The target is the bifunctional adenosylcobinamide kinase/adenosylcobinamide-phosphate guanylyltransferase from Evansella clarkii.

Target sequence: MQLVTGGACSGKRKLVKHEYGRCSWITAYEGKELKDWRQKWKEGTVLVLEGWEKWIACELEKNADDFAVRQLFTRVIKDICEEEKSRDSTAVIIMNEMGRGIVPVSPSERRLRDLAGWILQDTAEKAEKVTYVWSGLAKQIK

Starting minibinder sequence: QSYEELASIYGEFLKQNPGKEDEIKDIIESLSEAQLLIFVRKEFKDQMSEKQIIEFAKYLFEYANQ

This is the structural model for those sequences.
Amino acid sequence: MQLVTGGACSGKRKLVKHEYGRCSWITAYEGKELKDWRQKWKEGTVLVLEGWEKWIACELEKNADDFAVRQLFTRVIKDICEEEKSRDSTAVIIMNEMGRGIVPVSPSERRLRDLAGWILQDTAEKAEKVTYVWSGLAKQIK
Amino acid sequence: QSYEELASIYGEFLKQNPGKEDEIKDIIESLSEAQLLIFVRKEFKDQMSEKQIIEFAKYLFEYANQ
């Protein structure tokens, strides 16, 4: 799978829109849920998944066990990689790097930042290619 | 305003304009933060307080520039 990461407002969306043809785009920023990603992945399209920090935050409100939430997202990413291989297609994961900028002031914000950081590392480990985006510029770092 | 509320509002706005979702997204992605505020105020003044309009415009700007 392909991982595109960087800080918030770094230009990740524009990069992916420019780099890939027809996409099945699933975004938390429109209130779309992650769970139906297989059904939303149209034949012959690139799957694009963005807004992971919002899906993670939602799960953290439901579950006090950070390890269980981490495993849930690691499982979904594994399943995406398996489905990508099964379809002989491409999946693109767009993840914000939460550790940039002002240090969060609340325990819940720190909890989200730390867990999103772990899930980003887990995702980067499974990715074939990792692209880092900053200020509209991009570099392949894996 | 929670993220979930703002995301739901945006998703519903897109659904209320079937066949124009991509056009609306392209417009939002082309606007400055100031222009988004004007756009949101025009579209949502009868549905939102001024505080909510400002929050939603900021949300759309952040979304468009991810």

All structures and outcomes here are computed predictions, untested by experiment.

## Variant 1

Q: Is the Y63F, N65D, Q66R variant an improvement over the starting design?

A: No, it is a predicted step backward. Binder Tyr63, in helix 4, hydrogen-bonds to target Arg13 and Glu30, and Phe lacks its hydroxyl. Binder Asn65 rests against target Cys9, while the terminal Gln66 bonds to target Gly11, Lys12 and Asn96. The variant has no reliable pose, and no single mutation can be blamed.

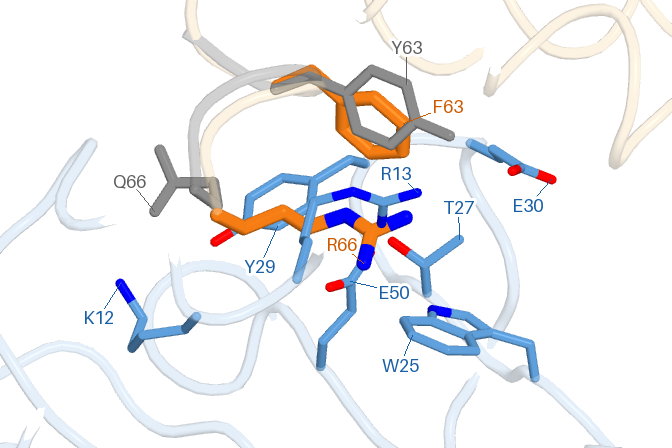
Q66R and Y63F overlaid on the earlier pose near target Lys12, Arg13 and Glu30, with old side chains gray, new ones orange and target residues blue. In every panel, a dashed line is a polar contact in that particular model; the text goes by what most predictions agree on, which may be fewer bonds.

## Variant 2

Q: Quick check on Y3D, Y10L and K42E: gain, loss, or wash?

A: A predicted loss. In binder helix 1, Tyr3 contacts target Ala28 and Lys54, and Tyr10 lies against target Glu30. Binder Lys42, in helix 3, has no lasting contact. Removing two interface rings is the likelier cause, though the new arrangement is uncertain.

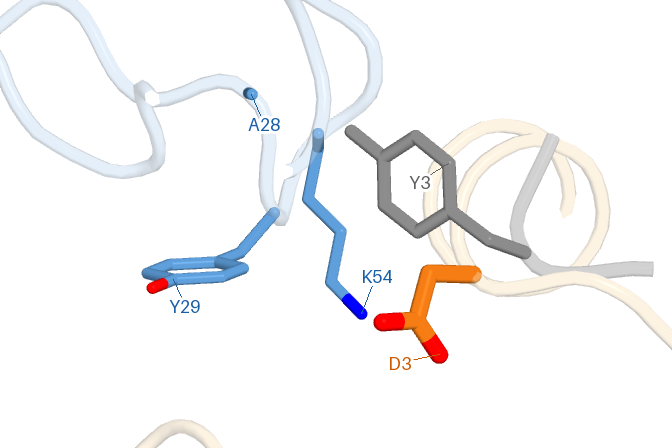
Y3D overlaid on the earlier pose, beside target Ala28, Tyr29 and Lys54.

## Variant 3

Q: Should I expect G11P, K25Y and Y63E to boost binding?

A: No, expect a decline. Target Glu30 originally pairs with Lys25 in binder helix 2 and hydrogen-bonds to binder Tyr63. The mutations remove that positive partner and put an acid nearby, while proline may distort helix 1. Any of these could explain why no clear pose emerges.

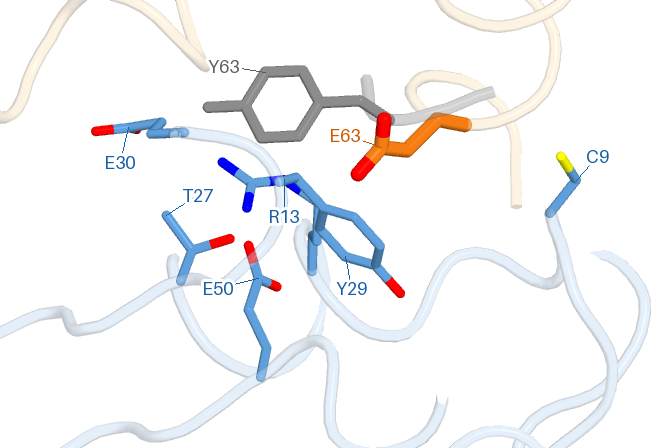
Y63E superimposed on the earlier pose, near target Arg13, Tyr29 and Glu30.

## Variant 4

Q: What do A7S, K25R and Q66N do to binding?

A: They enhance predicted binding, and this becomes the working design. In binder helix 1, Ser7 packs against target Tyr29, which Ala7 only grazed. Binder Arg25 keeps the salt bridge to target Glu30, though near the target's positive Lys32. Binder Asn66 shifts its backbone pairing from target Gly11 and Lys12 to Lys12 and Arg13, and hydrogen-bonds to target Lys12, Tyr29 and Asn96. The shorter amide may fit better, but its contribution is not isolated.

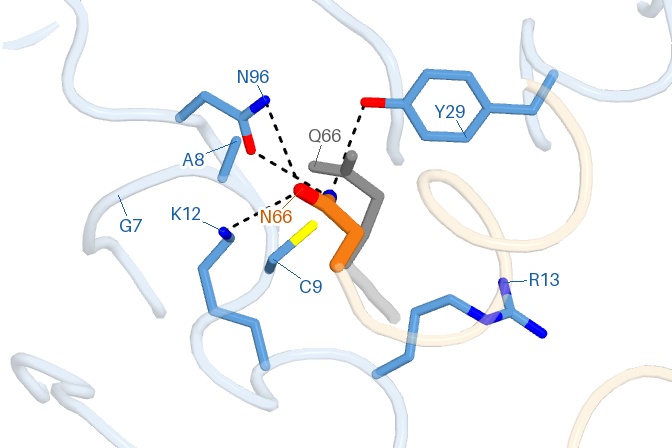
Q66N among target Lys12, Arg13, Tyr29 and Asn96.

## Variant 5

Q: I'm considering ordering the R25F, Y63H, N66L variant. Does it bind better or worse than the working design?

A: Much worse, by prediction. Binder Phe25 cannot form the salt bridge to target Glu30, His63 has less reach than tyrosine, and Leu66 has no side-chain amide. Lost polar contacts are a plausible cause, with no dependable pose to confirm it.

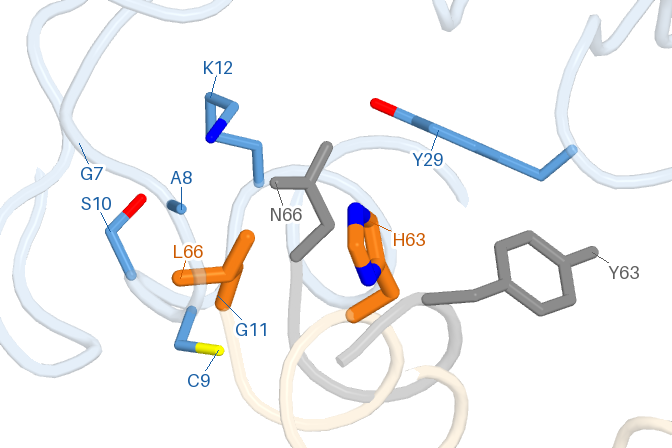
N66L and Y63H overlaid on the earlier pose, near target Cys9, Lys12 and Tyr29.

## Variant 6

Q: After S7K, how well does this binder bind?

A: Far less well, the prediction suggests. Binder Ser7 sits close against the target loop at Tyr29. A long, charged lysine probably cannot fit there, and the binder no longer docks convincingly.

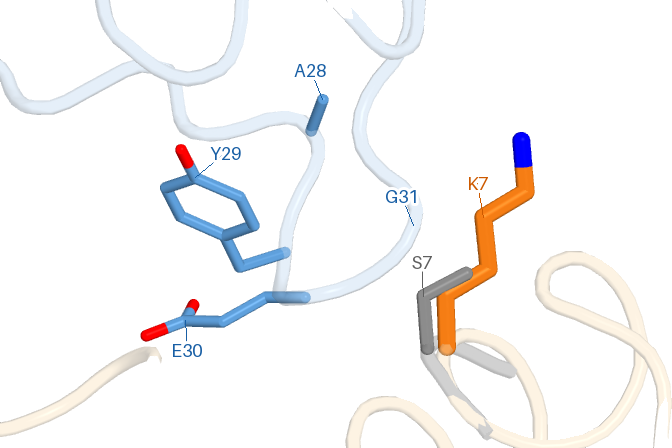
S7K beside target Ala28, Tyr29, Glu30 and Gly31.

## Variant 7

Q: Is N65P an improvement over the working design?

A: No, it is a large predicted step backward. At the end of helix 4, binder Asn65 makes backbone hydrogen bonds with target Ser10 and Gly11 in the working design. Proline lacks a backbone NH and restricts the chain, which probably disrupts this pairing, although the resulting pose is unresolved.

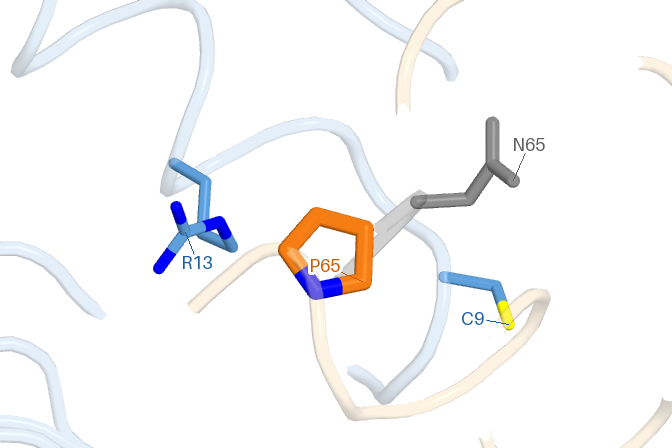
N65P placed on the earlier pose, near target Cys9 and Arg13.

## Variant 8

Q: Quick check on Y10F: gain, loss, or wash?

A: A large predicted gain, and Y10F joins the working design. Binder Phe10 lies against target Glu30 as tyrosine did, while binder Tyr63 loses its hydrogen bond to that residue. These contacts do not explain the gain. Possibly the hydroxyl at position 10 was costly to bury.

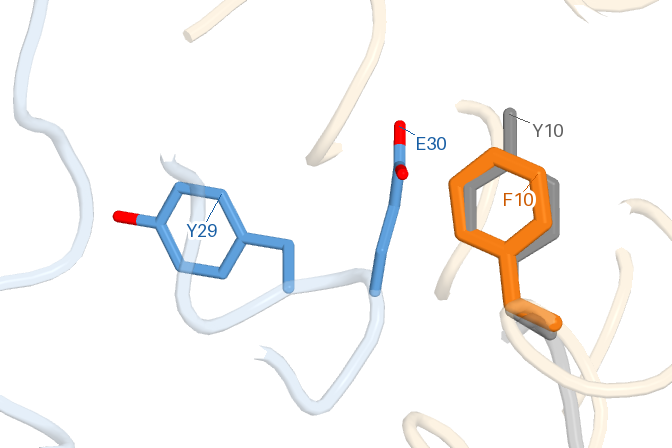
Y10F beside target Tyr29 and Glu30.

## Variant 9

Q: Should I expect G11K, E43Q and K45G to boost binding?

A: No, expect about the same, so none is kept. Binder Lys11 only brushes the target, like Gly11, and positions 43 (helix 3) and 45 (a loop) make no stable contact before or after. Binder Tyr63 regains its bond to target Glu30, and binder Asn66 trades target Tyr29 for Glu50, without evident net benefit.

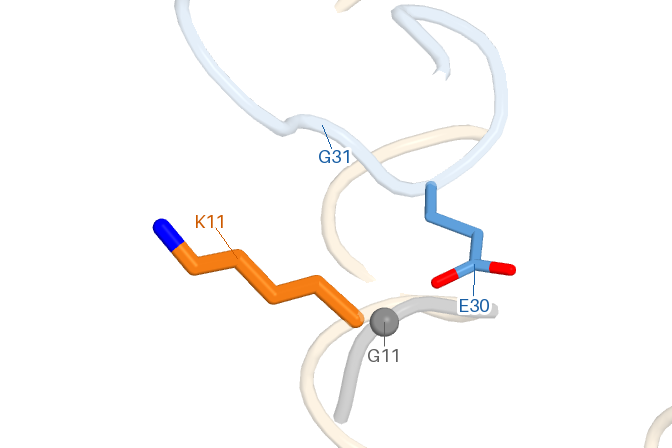
G11K near target Glu30 and Gly31.

## Variant 10

Q: What do Y3F, D46N and F61Y do to binding?

A: They enhance modelled binding, and all are carried forward. Binder Phe3 gives up tyrosine's hydrogen bond to the target Ala28 backbone but packs against target Tyr29 as well as Ala28 and Lys54. Target Tyr29 also gains packing from binder Ser7 and loses its bond to binder Asn66, while binder Tyr63 bonds to target Glu30 again. Binder positions 46 (a loop) and 61 (helix 4) make no lasting contact, so Y3F is the likeliest contributor, though untested alone.

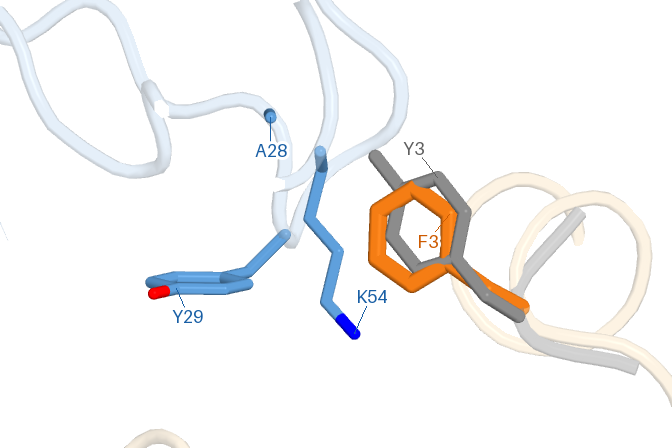
Y3F beside target Ala28, Tyr29 and Lys54.

## Variant 11

Q: Before I order E29Y, E62D and N66K, does this variant bind better or worse than the working design?

A: Worse; predicted binding drops sharply. Binder Glu29, in helix 2, forms salt bridges with target Arg13 and Lys17, which tyrosine cannot replace. Asp62 shortens a helix 4 side chain that touches target Cys9, and Lys66 would bring positive charge toward target Lys12 and Arg13. The pose is uncertain, but a poorer charge match is plausible.

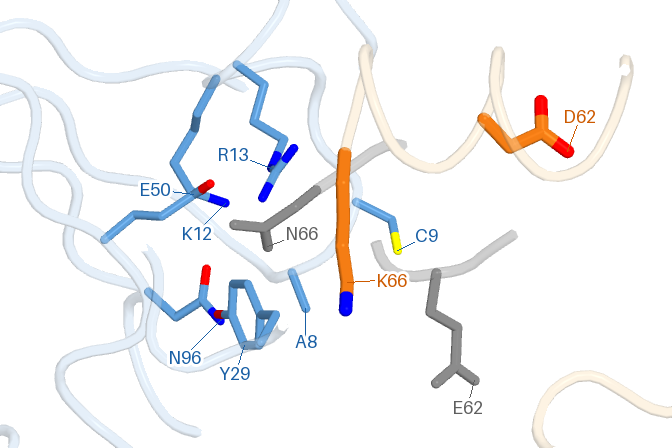
N66K and E62D near target Cys9, Lys12, Arg13 and Asn96.

## Variant 12

Q: After E29N, Y63K and N66T, how well does this binder bind?

A: It is expected to bind far less well. Target Arg13 loses its acidic partner, binder Glu29, and would face lysine in place of binder Tyr63. Thr66 may also be too short to reproduce asparagine's hydrogen bonds. No trustworthy pose is available to check these ideas.

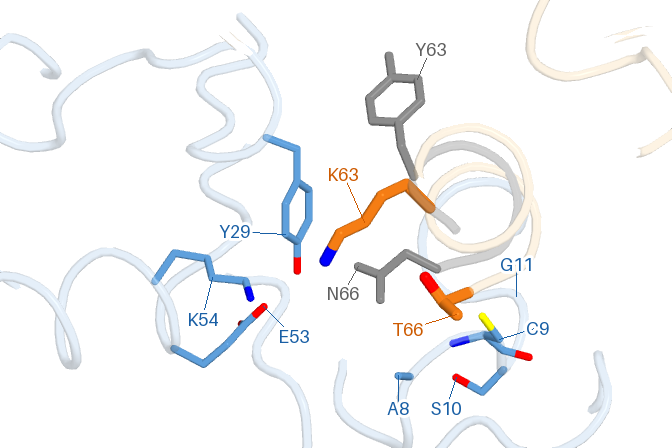
N66T and Y63K overlaid on the earlier pose, near target Cys9, Gly11 and Tyr29.

## Variant 13

Q: Is the G11K, R25S, A64K variant an improvement?

A: No, it is a major predicted setback, with no settled pose. Ser25 cannot keep the binder's salt bridge to target Glu30, and Lys64 adds positive charge to helix 4 where alanine skims target Arg13. G11K is tolerated in variant 9, so suspicion falls on the other two.

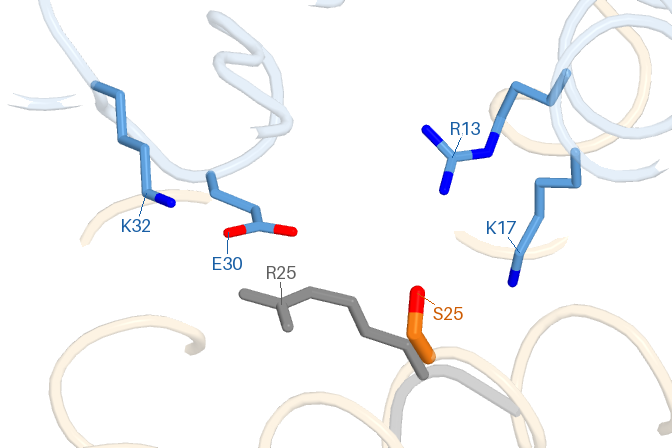
R25S superimposed on the earlier pose, near target Glu30 and Lys32.

## Variant 14

Q: Quick check on S7G: gain, loss, or wash?

A: A predicted loss. Binder Gly7 gains a backbone hydrogen bond with target Gly31 but gives up serine's packing against target Tyr29. Binder Asn65 picks up contact with target Cys9, while binder Tyr63 loses its bond to target Glu30. The lost contacts, or glycine's tendency to loosen helices, may outweigh the gains.

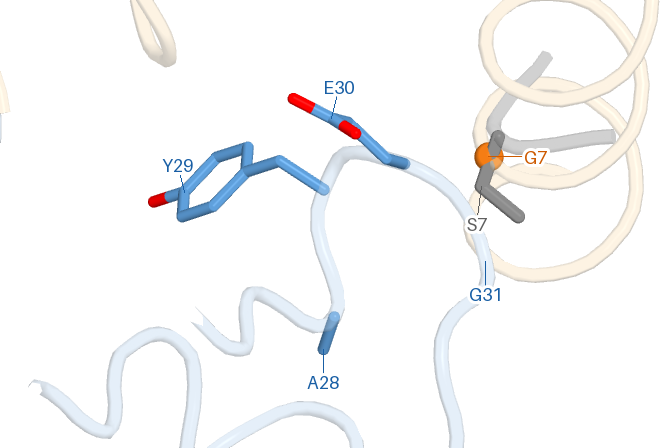
S7G beside target Tyr29 and Gly31.

## Variant 15

Q: Should I expect S7M to boost binding?

A: No, expect a steep decline. Binder Met7 touches target Tyr29, as serine did, and also reaches target Lys54, but binder Phe3 loses its packing against target Ala28 and Tyr29. The larger side chain appears to crowd out its neighbour one helical turn away.

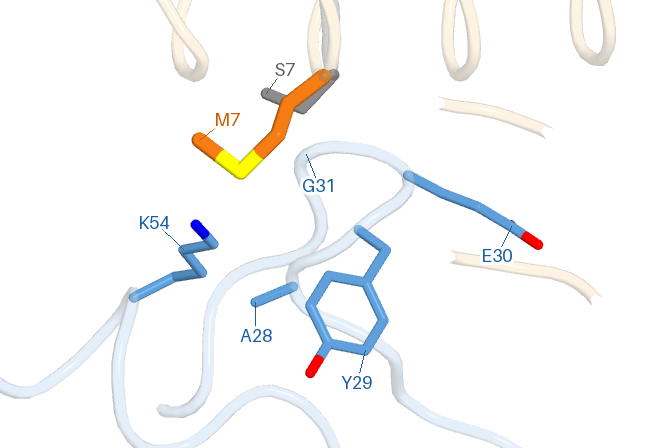
S7M among target Ala28, Tyr29 and Lys54.

## Variant 16

Q: If I order D26E, E62D and N66G, will the variant bind better or worse than the working design?

A: Much worse, as computed. In binder helix 2, Glu26 loses the salt bridge Asp26 made to target Lys17, and Asp62 in helix 4 hardly reaches target Cys9. Binder Gly66 keeps its backbone bonds but loses the side-chain bonds to target Lys12, Glu50 and Asn96. Preserving charge and backbone pairing seems insufficient, though the mutations' effects cannot be separated.

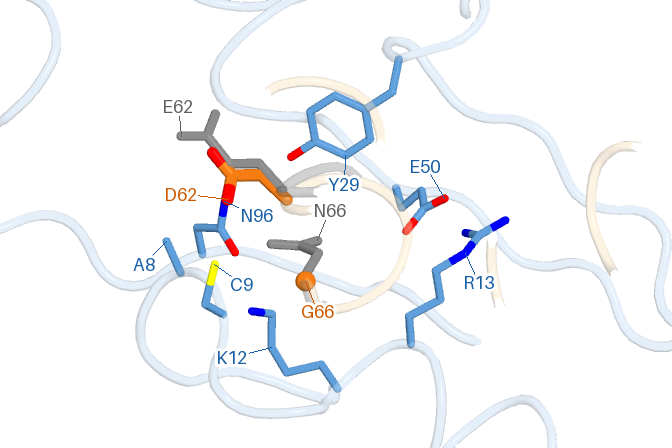
N66G and E62D near target Cys9, Lys12, Glu50 and Asn96.

## Variant 17

Q: After S7D, F10V and E29N, how well does this binder bind?

A: Predicted binding is far weaker. Binder Asp7 would put an acid near target Glu30, Val10 removes the ring resting on that residue, and Asn29 cannot form salt bridges with target Arg13 and Lys17. Each could contribute, but the variant cannot be placed reliably.

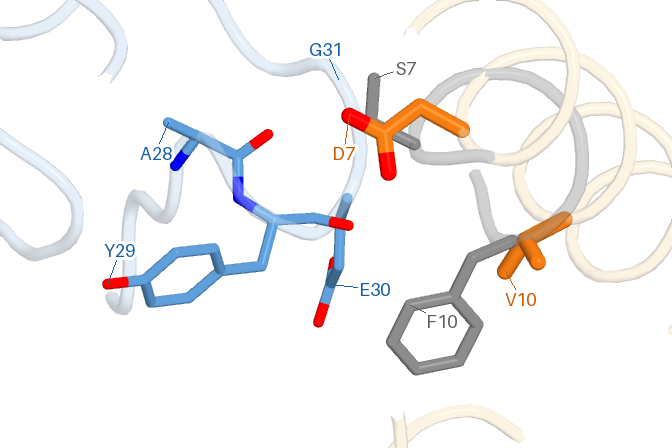
S7D and F10V overlaid on the earlier pose, near target Tyr29 and Glu30.

## What this target wants

The best design is variant 10, predicted to bind far better than the start. It carries Y3F, A7S, Y10F, K25R, D46N, F61Y and Q66N.

Final sequence: QSFEELSSIFGEFLKQNPGKEDEIRDIIESLSEAQLLIFVRKEFKNQMSEKQIIEFAKYLYEYANN

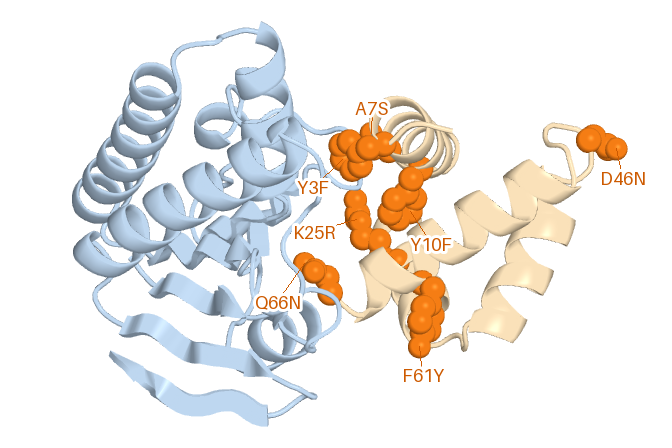
The final complex, with the target pale blue, the binder pale orange and side chains changed from the start as orange spheres.

The predictions favor aromatic packing around the target's Ala28 to Glu30 loop, using binder Phe3 and Phe10, with Tyr59 and Tyr63 adding hydrogen bonds. Phe10 has the clearest support, being the only gain tested alone. Binder position 7 favors a small side chain: serine outperforms glycine and greatly outperforms lysine and methionine.

They also favor matched charges on helix 2, with binder Arg25 facing target Glu30, and binder Asp26 and Glu29 facing the target's Arg13 and Lys17 patch. At the binder's tail, they favor an Asn65 backbone free to pair with target Ser10 and Gly11, and a short amide at position 66 reaching target Lys12, Glu50 and Asn96.

Single mutations argue against bulk or glycine at binder position 7 and proline at 65. Combined mutations argue, less directly, against replacing binder Tyr63 or Asn66, removing the salt bridges, or adding positive charge near target Lys12 and Arg13.